# Substitutions in a minibinder against ribose 5-phosphate isomerase B

The binder covers a helical surface of bacterial ribose 5-phosphate isomerase B, where hydrophobic side chains lie among charged and polar ones. Every structure and outcome here reflects a computed view of the interface rather than a measurement.

Target: MIGIASDHAGVDLKSFLIADLSRTGQPIRDFGPSGTESVDYPDFAQSLCRELQSGQVSRGILICGSGIGMSIAANRFRGVRAALVWNRETAALSRQHNNSNILVLPARFLDKPTALDIVNIWLSTDFEGGRHTRRVEKIELPG

Starting binder, 66 residues: SEEEEMDEELKYDYSVLIAEAEEEGEPGMAQFYIKRMAQLFGLTEAEVQAYAAQYVRERDAERANQ

Each design alters the current lead, initially the starting binder, and is compared with it. Residues belong to the binder unless marked as the target's.

## Aspartate 7 to arginine, leucine 17 to phenylalanine

How does this design fare?

Prediction: It is expected to bind far worse, with no reliable placement. Asp7 paired with target Arg23, which arginine could repel. Phenylalanine also adds bulk where Leu17 met target Pro113 and Asp117.

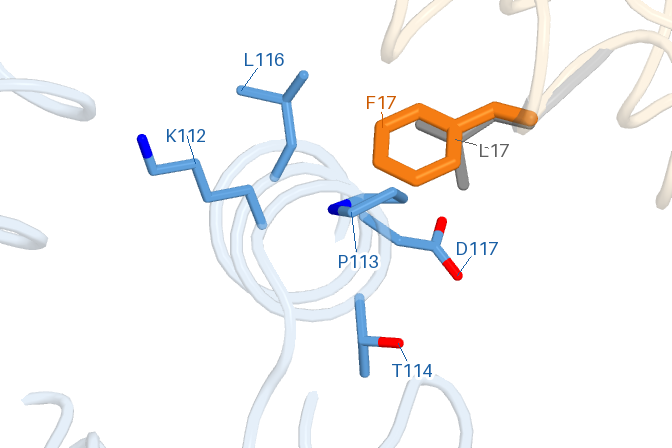
Leucine 17 (gray) to phenylalanine (orange), overlaid on the earlier pose beside target Pro113 and Asp117 (blue). These views use one predicted model apiece and draw its polar contacts as dashes; the text counts only contacts that most of the models share.

## Tyrosine 14 to methionine, phenylalanine 41 to methionine

Can methionines replace two rings?

Prediction: The modelled interface deteriorates sharply, leaving the pose uncertain. Methionine cannot reproduce Tyr14's hydrogen bonds to target Asp20 and Asn120, and may cover target Arg23 less well than Phe41.

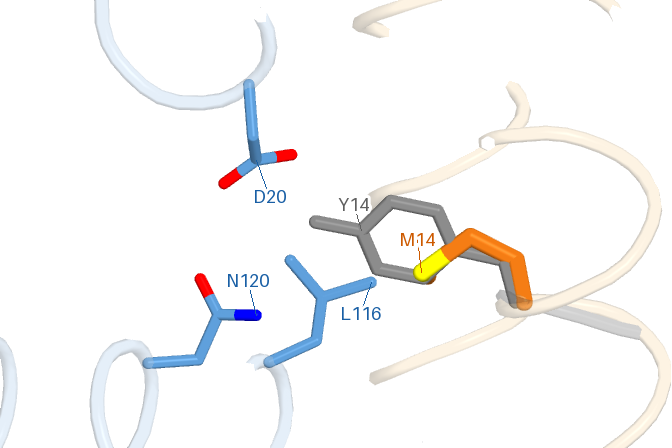
Tyrosine 14 to methionine, overlaid beside target Asp20, Leu116 and Asn120.

## Aspartate 13 to lysine, phenylalanine 32 to leucine

What follows from this pair?

Prediction: Far worse binding is expected, without a dependable pose. Asp13 touched target Phe16 and Pro113, and Phe32 touched target Asn120. Lysine might repel nearby target Lys112, though either substitution could be responsible.

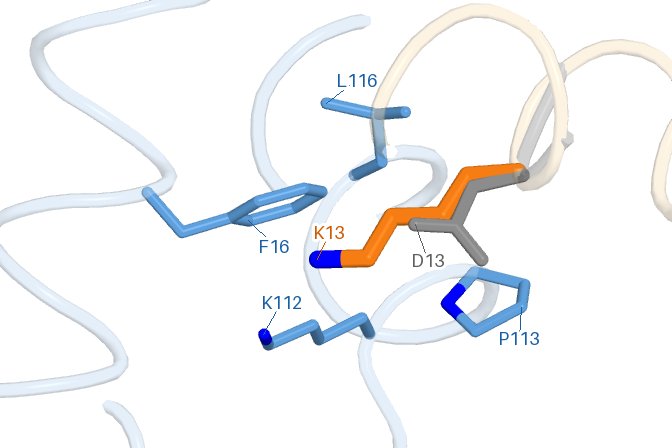
Aspartate 13 to lysine, overlaid beside target Phe16, Lys112 and Pro113.

## Glutamate 8 to glutamine

Does removing this charge matter?

Prediction: The modelled interface is essentially unchanged. Neither side chain steadily touches the target, and the starting binder remains the current lead.

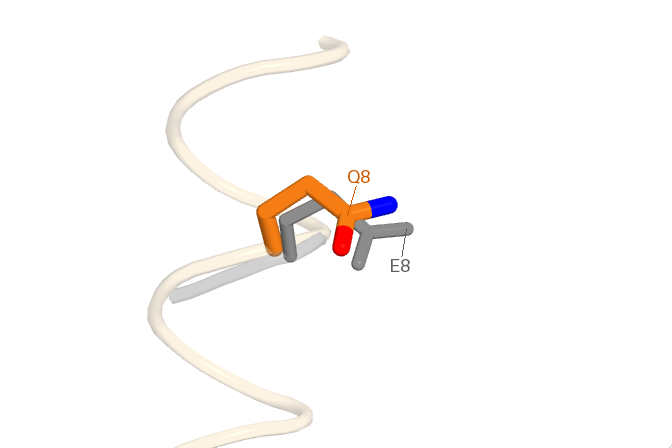
Glutamate 8 to glutamine, with no target residue close enough to draw.

## Glutamate 26 to aspartate, arginine 36 to leucine

What do shorter side chains do here?

Prediction: Modelled binding is far worse, and placement is uncertain. Leucine cannot supply Arg36's salt bridge to target Asp20 or hydrogen bond to target Asn120. Aspartate may also fall short of target Arg88, Glu26's partner.

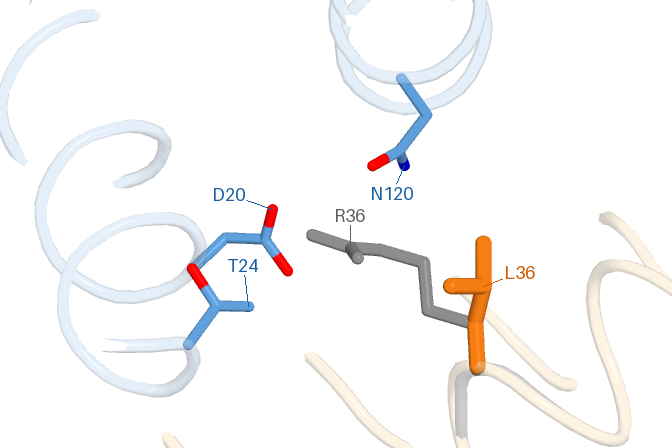
Arginine 36 to leucine, overlaid beside target Asp20 and Asn120.

## Alanine 21 to aspartate, glutamate 26 to lysine

How does rearranging charge play out?

Prediction: This design is predicted to bind better and becomes the current lead. Ala21 had no steady contact, but Asp21, on the first helix, takes over the salt bridge to target Arg88 from loop residue 26. That may outweigh placing positive Lys26 near the same arginine and losing Phe32's contact with target Asn120.

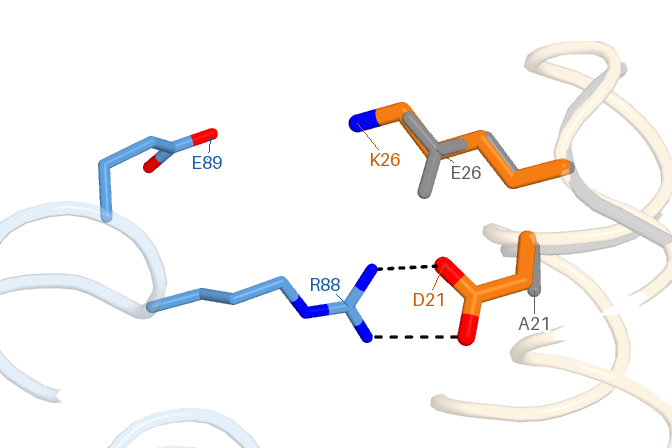
Alanine 21 to aspartate and glutamate 26 to lysine, beside target Arg88 and Glu89.

## Methionine 29 to isoleucine, phenylalanine 41 to methionine

Are these hydrophobic residues interchangeable?

Prediction: The modelled interface deteriorates greatly, with no trustworthy pose. Met29 lay against target Arg88 and Ile121, and Phe41 against target Arg23. Branching at 29 or losing the ring at 41 may spoil the fit.

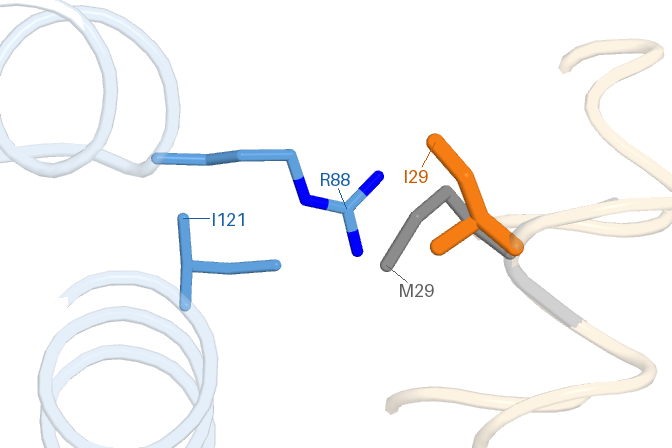
Methionine 29 to isoleucine, overlaid beside target Arg88 and Ile121.

## Leucine 10 to methionine, aspartate 21 to leucine

How do these first-helix substitutions compare?

Prediction: The design is predicted to bind far worse and lacks a reliable pose. Leu21 cannot form a salt bridge with target Arg88, and methionine may fit less snugly than Leu10 among target Phe16, Ala19, Asp20 and Leu116.

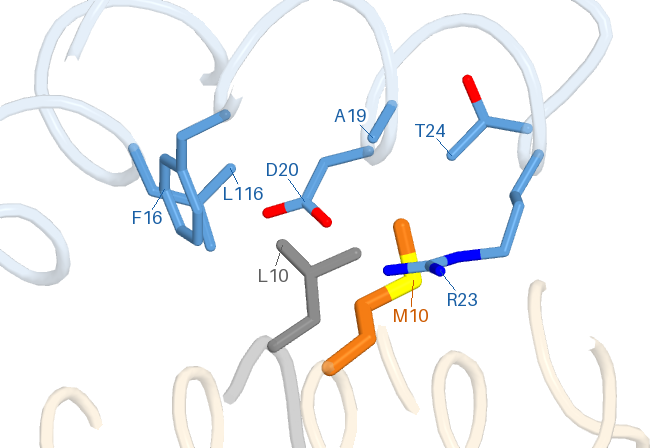
Leucine 10 to methionine, beside target Phe16, Ala19 and Asp20.

## Aspartate 21 to alanine, leucine 40 to glycine

What does trimming both side chains do?

Prediction: Computed binding is much worse, with placement unresolved. Alanine forfeits the bridge to target Arg88. Glycine removes the side chain resting on target Arg23 and Thr24, and may loosen the second helix.

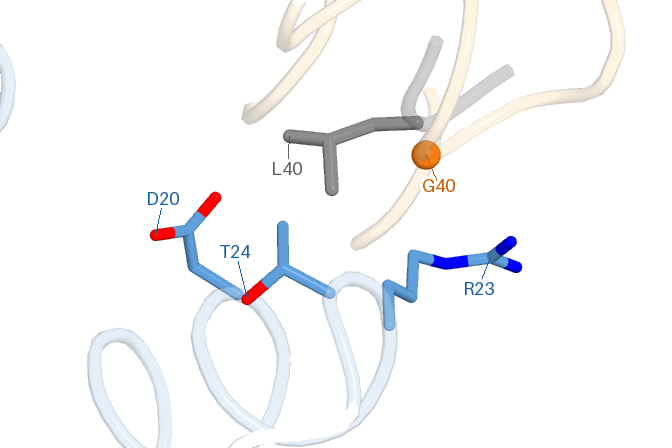
Leucine 40 to glycine, beside target Arg23 and Thr24.

## Tyrosine 14 to histidine, tyrosine 33 to phenylalanine

Can other rings stand in?

Prediction: The modelled interface deteriorates severely, and no convincing pose emerges. Phenylalanine lacks the hydroxyl that bonded to target Asp117, while histidine may not reach Tyr14's partners, target Asp20 and Asn120.

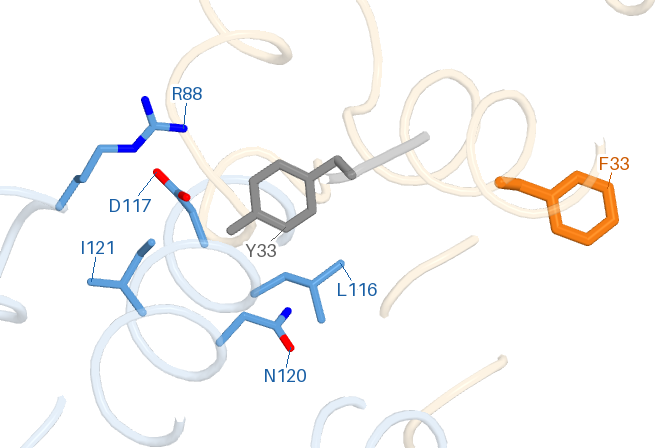
Tyrosine 33 to phenylalanine, overlaid beside target Asp117 and Asn120.

## Glutamate 2 to proline, glutamate 8 to glutamine

What comes of replacing two early glutamates?

Prediction: Binding is predicted to be better, and both substitutions enter the current lead. Neither position steadily touches the target before or after, so contacts do not explain the gain. Gln8 alone was neutral earlier, hinting that proline helps, perhaps by suiting the start of the helix.

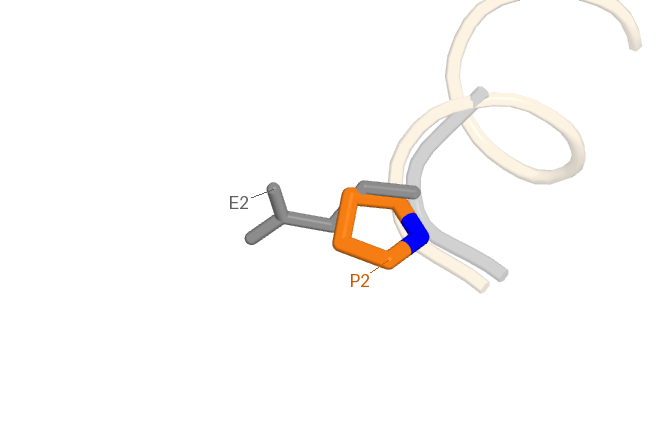
Glutamate 2 to proline, with no target residue close enough to draw.

## Aspartate 13 to alanine

How does a small nonpolar residue fare?

Prediction: The modelled interface improves, and Ala13 is carried forward. It keeps contact with target Phe16 and Pro113, whose nonpolar rings plausibly prefer a methyl group to a charge. It no longer touches target Lys112, which now forms a salt bridge with Glu9.

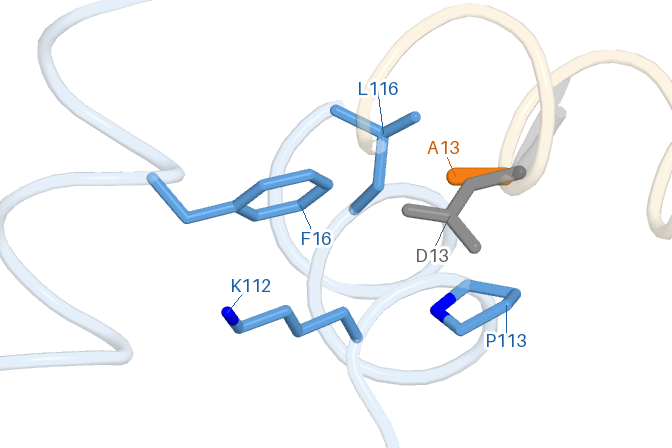
Aspartate 13 to alanine, beside target Phe16, Lys112 and Pro113.

## Glutamate 9 to arginine, arginine 36 to proline

What happens with one substitution in each helix?

Prediction: Expected binding is far worse, with no credible placement. Arg9 could repel Glu9's partner, target Lys112. Proline removes Arg36's hydrogen bond to target Asn120 and may distort the helix.

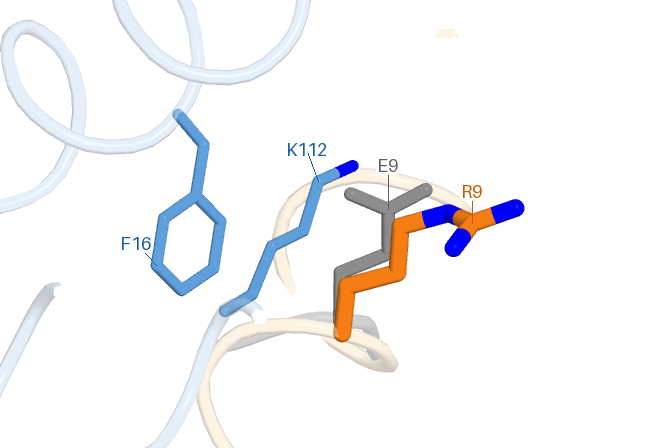
Glutamate 9 to arginine, overlaid beside target Phe16 and Lys112.

## Leucine 10 to phenylalanine, arginine 36 to alanine

What if one residue grows and another shrinks?

Prediction: The design is predicted to bind far worse, in a different pose. Phe10 meets target Trp86 and Phe109, while Ala36 only grazes target Thr90 and Leu93. Crowding at Leu10's old site beside target Phe16, or losing the bond to target Asn120, could explain the move.

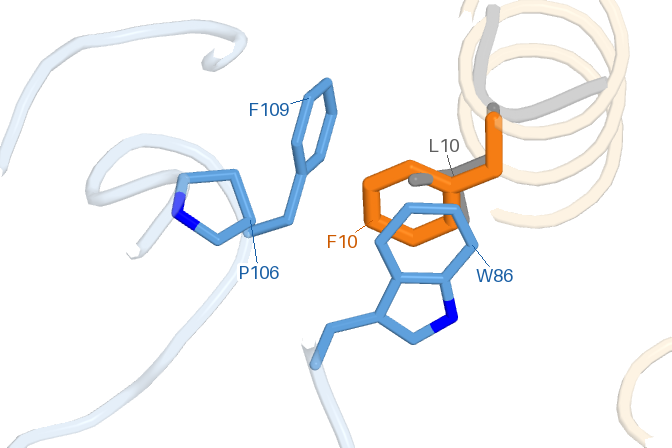
Leucine 10 to phenylalanine beside target Trp86 and Phe109, with the old binder overlaid on the new pose.

## Leucine 10 to glutamine, aspartate 21 to glutamate

Do an amide and a longer acid suit this surface?

Prediction: The modelled interface deteriorates. Gln10 hydrogen-bonds to target Arg23 but brings polarity against target Phe16 and Ala19. Glu21 keeps the bridge to target Arg88 yet approaches negative target Asp117. Either mismatch may contribute, as may Met29's lost contact with target Ile121.

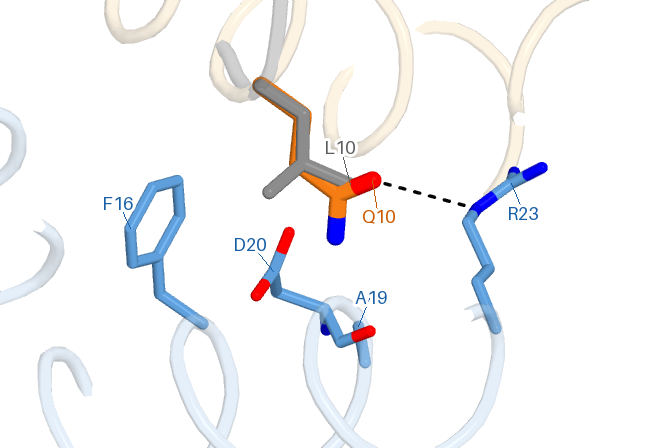
Leucine 10 to glutamine, beside target Phe16, Ala19 and Arg23.

## Leucine 17 to phenylalanine, arginine 36 to lysine

Is preserving chemical class enough?

Prediction: Worse binding is predicted. Phe17 retains Leu17's contacts with target Pro113, Leu116 and Asp117, while Lys36 keeps the bond to target Asn120 and pairs with target Asp20. Leu10, Ala13 and Val16 lose some packing, which may outweigh new hydrogen bonds elsewhere.

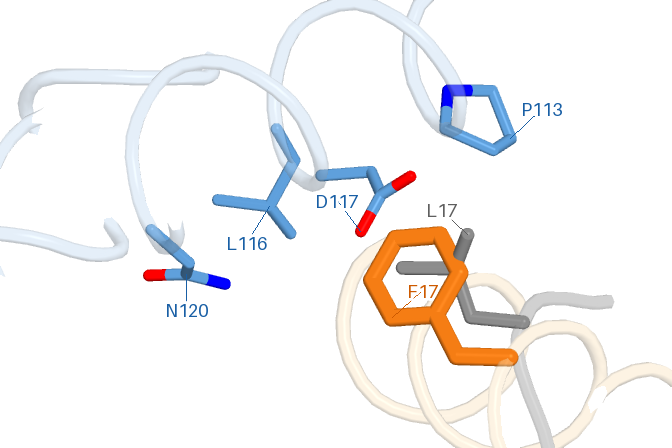
Leucine 17 to phenylalanine, beside target Pro113, Leu116 and Asp117.

## Tyrosine 14 to tryptophan, valine 16 to glutamate

What do a larger ring and an added charge bring?

Prediction: The modelled interface deteriorates drastically, and its arrangement is uncertain. Tryptophan lacks the hydroxyl that bonded to target Asp20, and glutamate puts charge where Val16 touched nonpolar target Pro113.

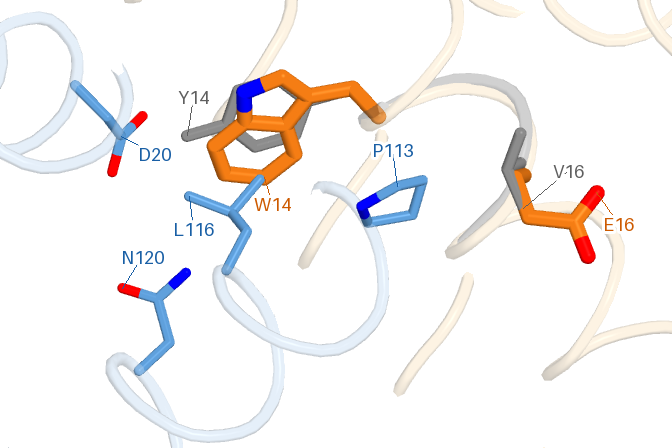
Tyrosine 14 to tryptophan and valine 16 to glutamate, overlaid beside target Asp20 and Pro113.

## Tyrosine 12 to phenylalanine, leucine 40 to proline

How does the interface respond?

Prediction: Computed binding is about the same, so the current lead stays. Position 12 still makes no steady contact. Pro40 touches target Arg23 but gives up target Thr24, and added packing on target Asp20 and Asn120 may compensate.

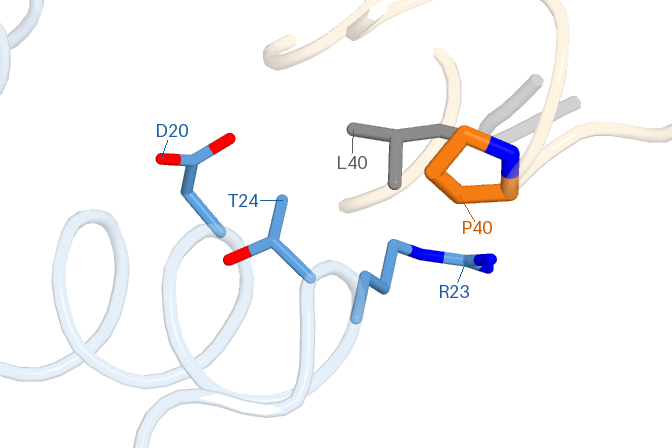
Leucine 40 to proline, beside target Arg23 and Thr24.

## Methionine 29 to aspartate

Can an acid replace this methionine?

Prediction: The modelled interface holds level, and the substitution is not kept. A salt bridge to target Arg88 replaces packing against target Arg88 and Ile121, apparently an even trade.

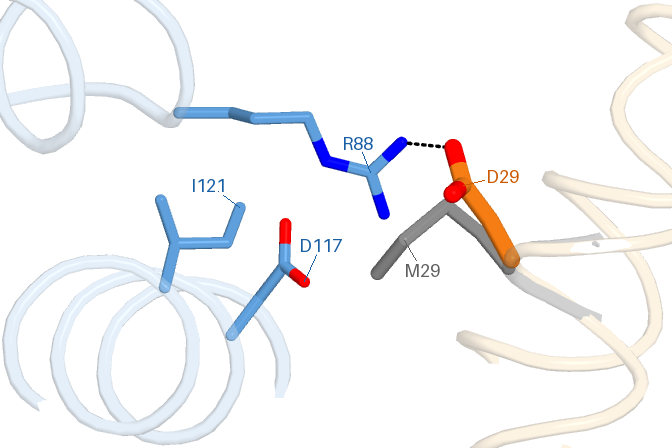
Methionine 29 to aspartate, beside target Arg88, Asp117 and Ile121.

## The resulting binder

The best design overall carries Pro2, Gln8, Ala13, Asp21 and Lys26. It is predicted to bind far better than the starting binder, with a confidently modelled interface.

Final sequence: SPEEEMDQELKYAYSVLIAEDEEEGKPGMAQFYIKRMAQLFGLTEAEVQAYAAQYVRERDAERANQ

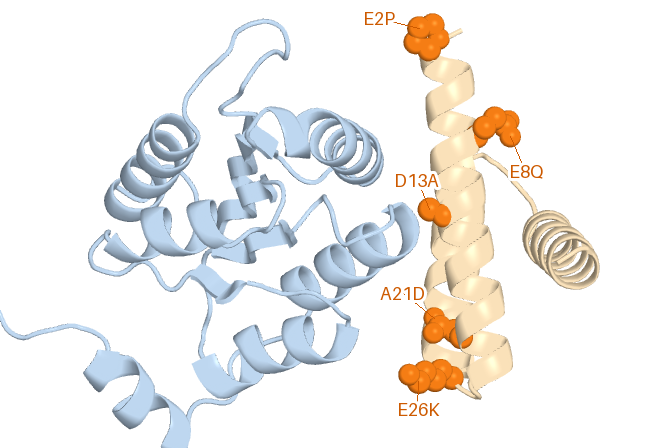
The final complex, with the target pale blue, the binder pale orange and substituted side chains as orange spheres.

## What this target wants

The predictions favor a compact nonpolar face on the first helix. Met6, Leu10, Ala13, Val16 and Leu17 together cover target Phe16, Ala19, Pro113 and Leu116. Around them, acids at 7, 9 and 21 pair with target Arg23, Lys112 and Arg88, respectively.

They also favor keeping hydrogen-bond donors: Tyr14 for target Asp20, Tyr33 for target Asp117 and Arg36 for target Asn120. Leu40 and Phe41 cover target Arg23, while position 29 accepts either methionine or aspartate beside target Arg88.

The modelled results argue against larger rings at 10, 14 or 17, positive charges at 7, 9 or 13, and removing the tyrosine hydroxyls. These warnings come from paired substitutions, so each position's share remains uncertain.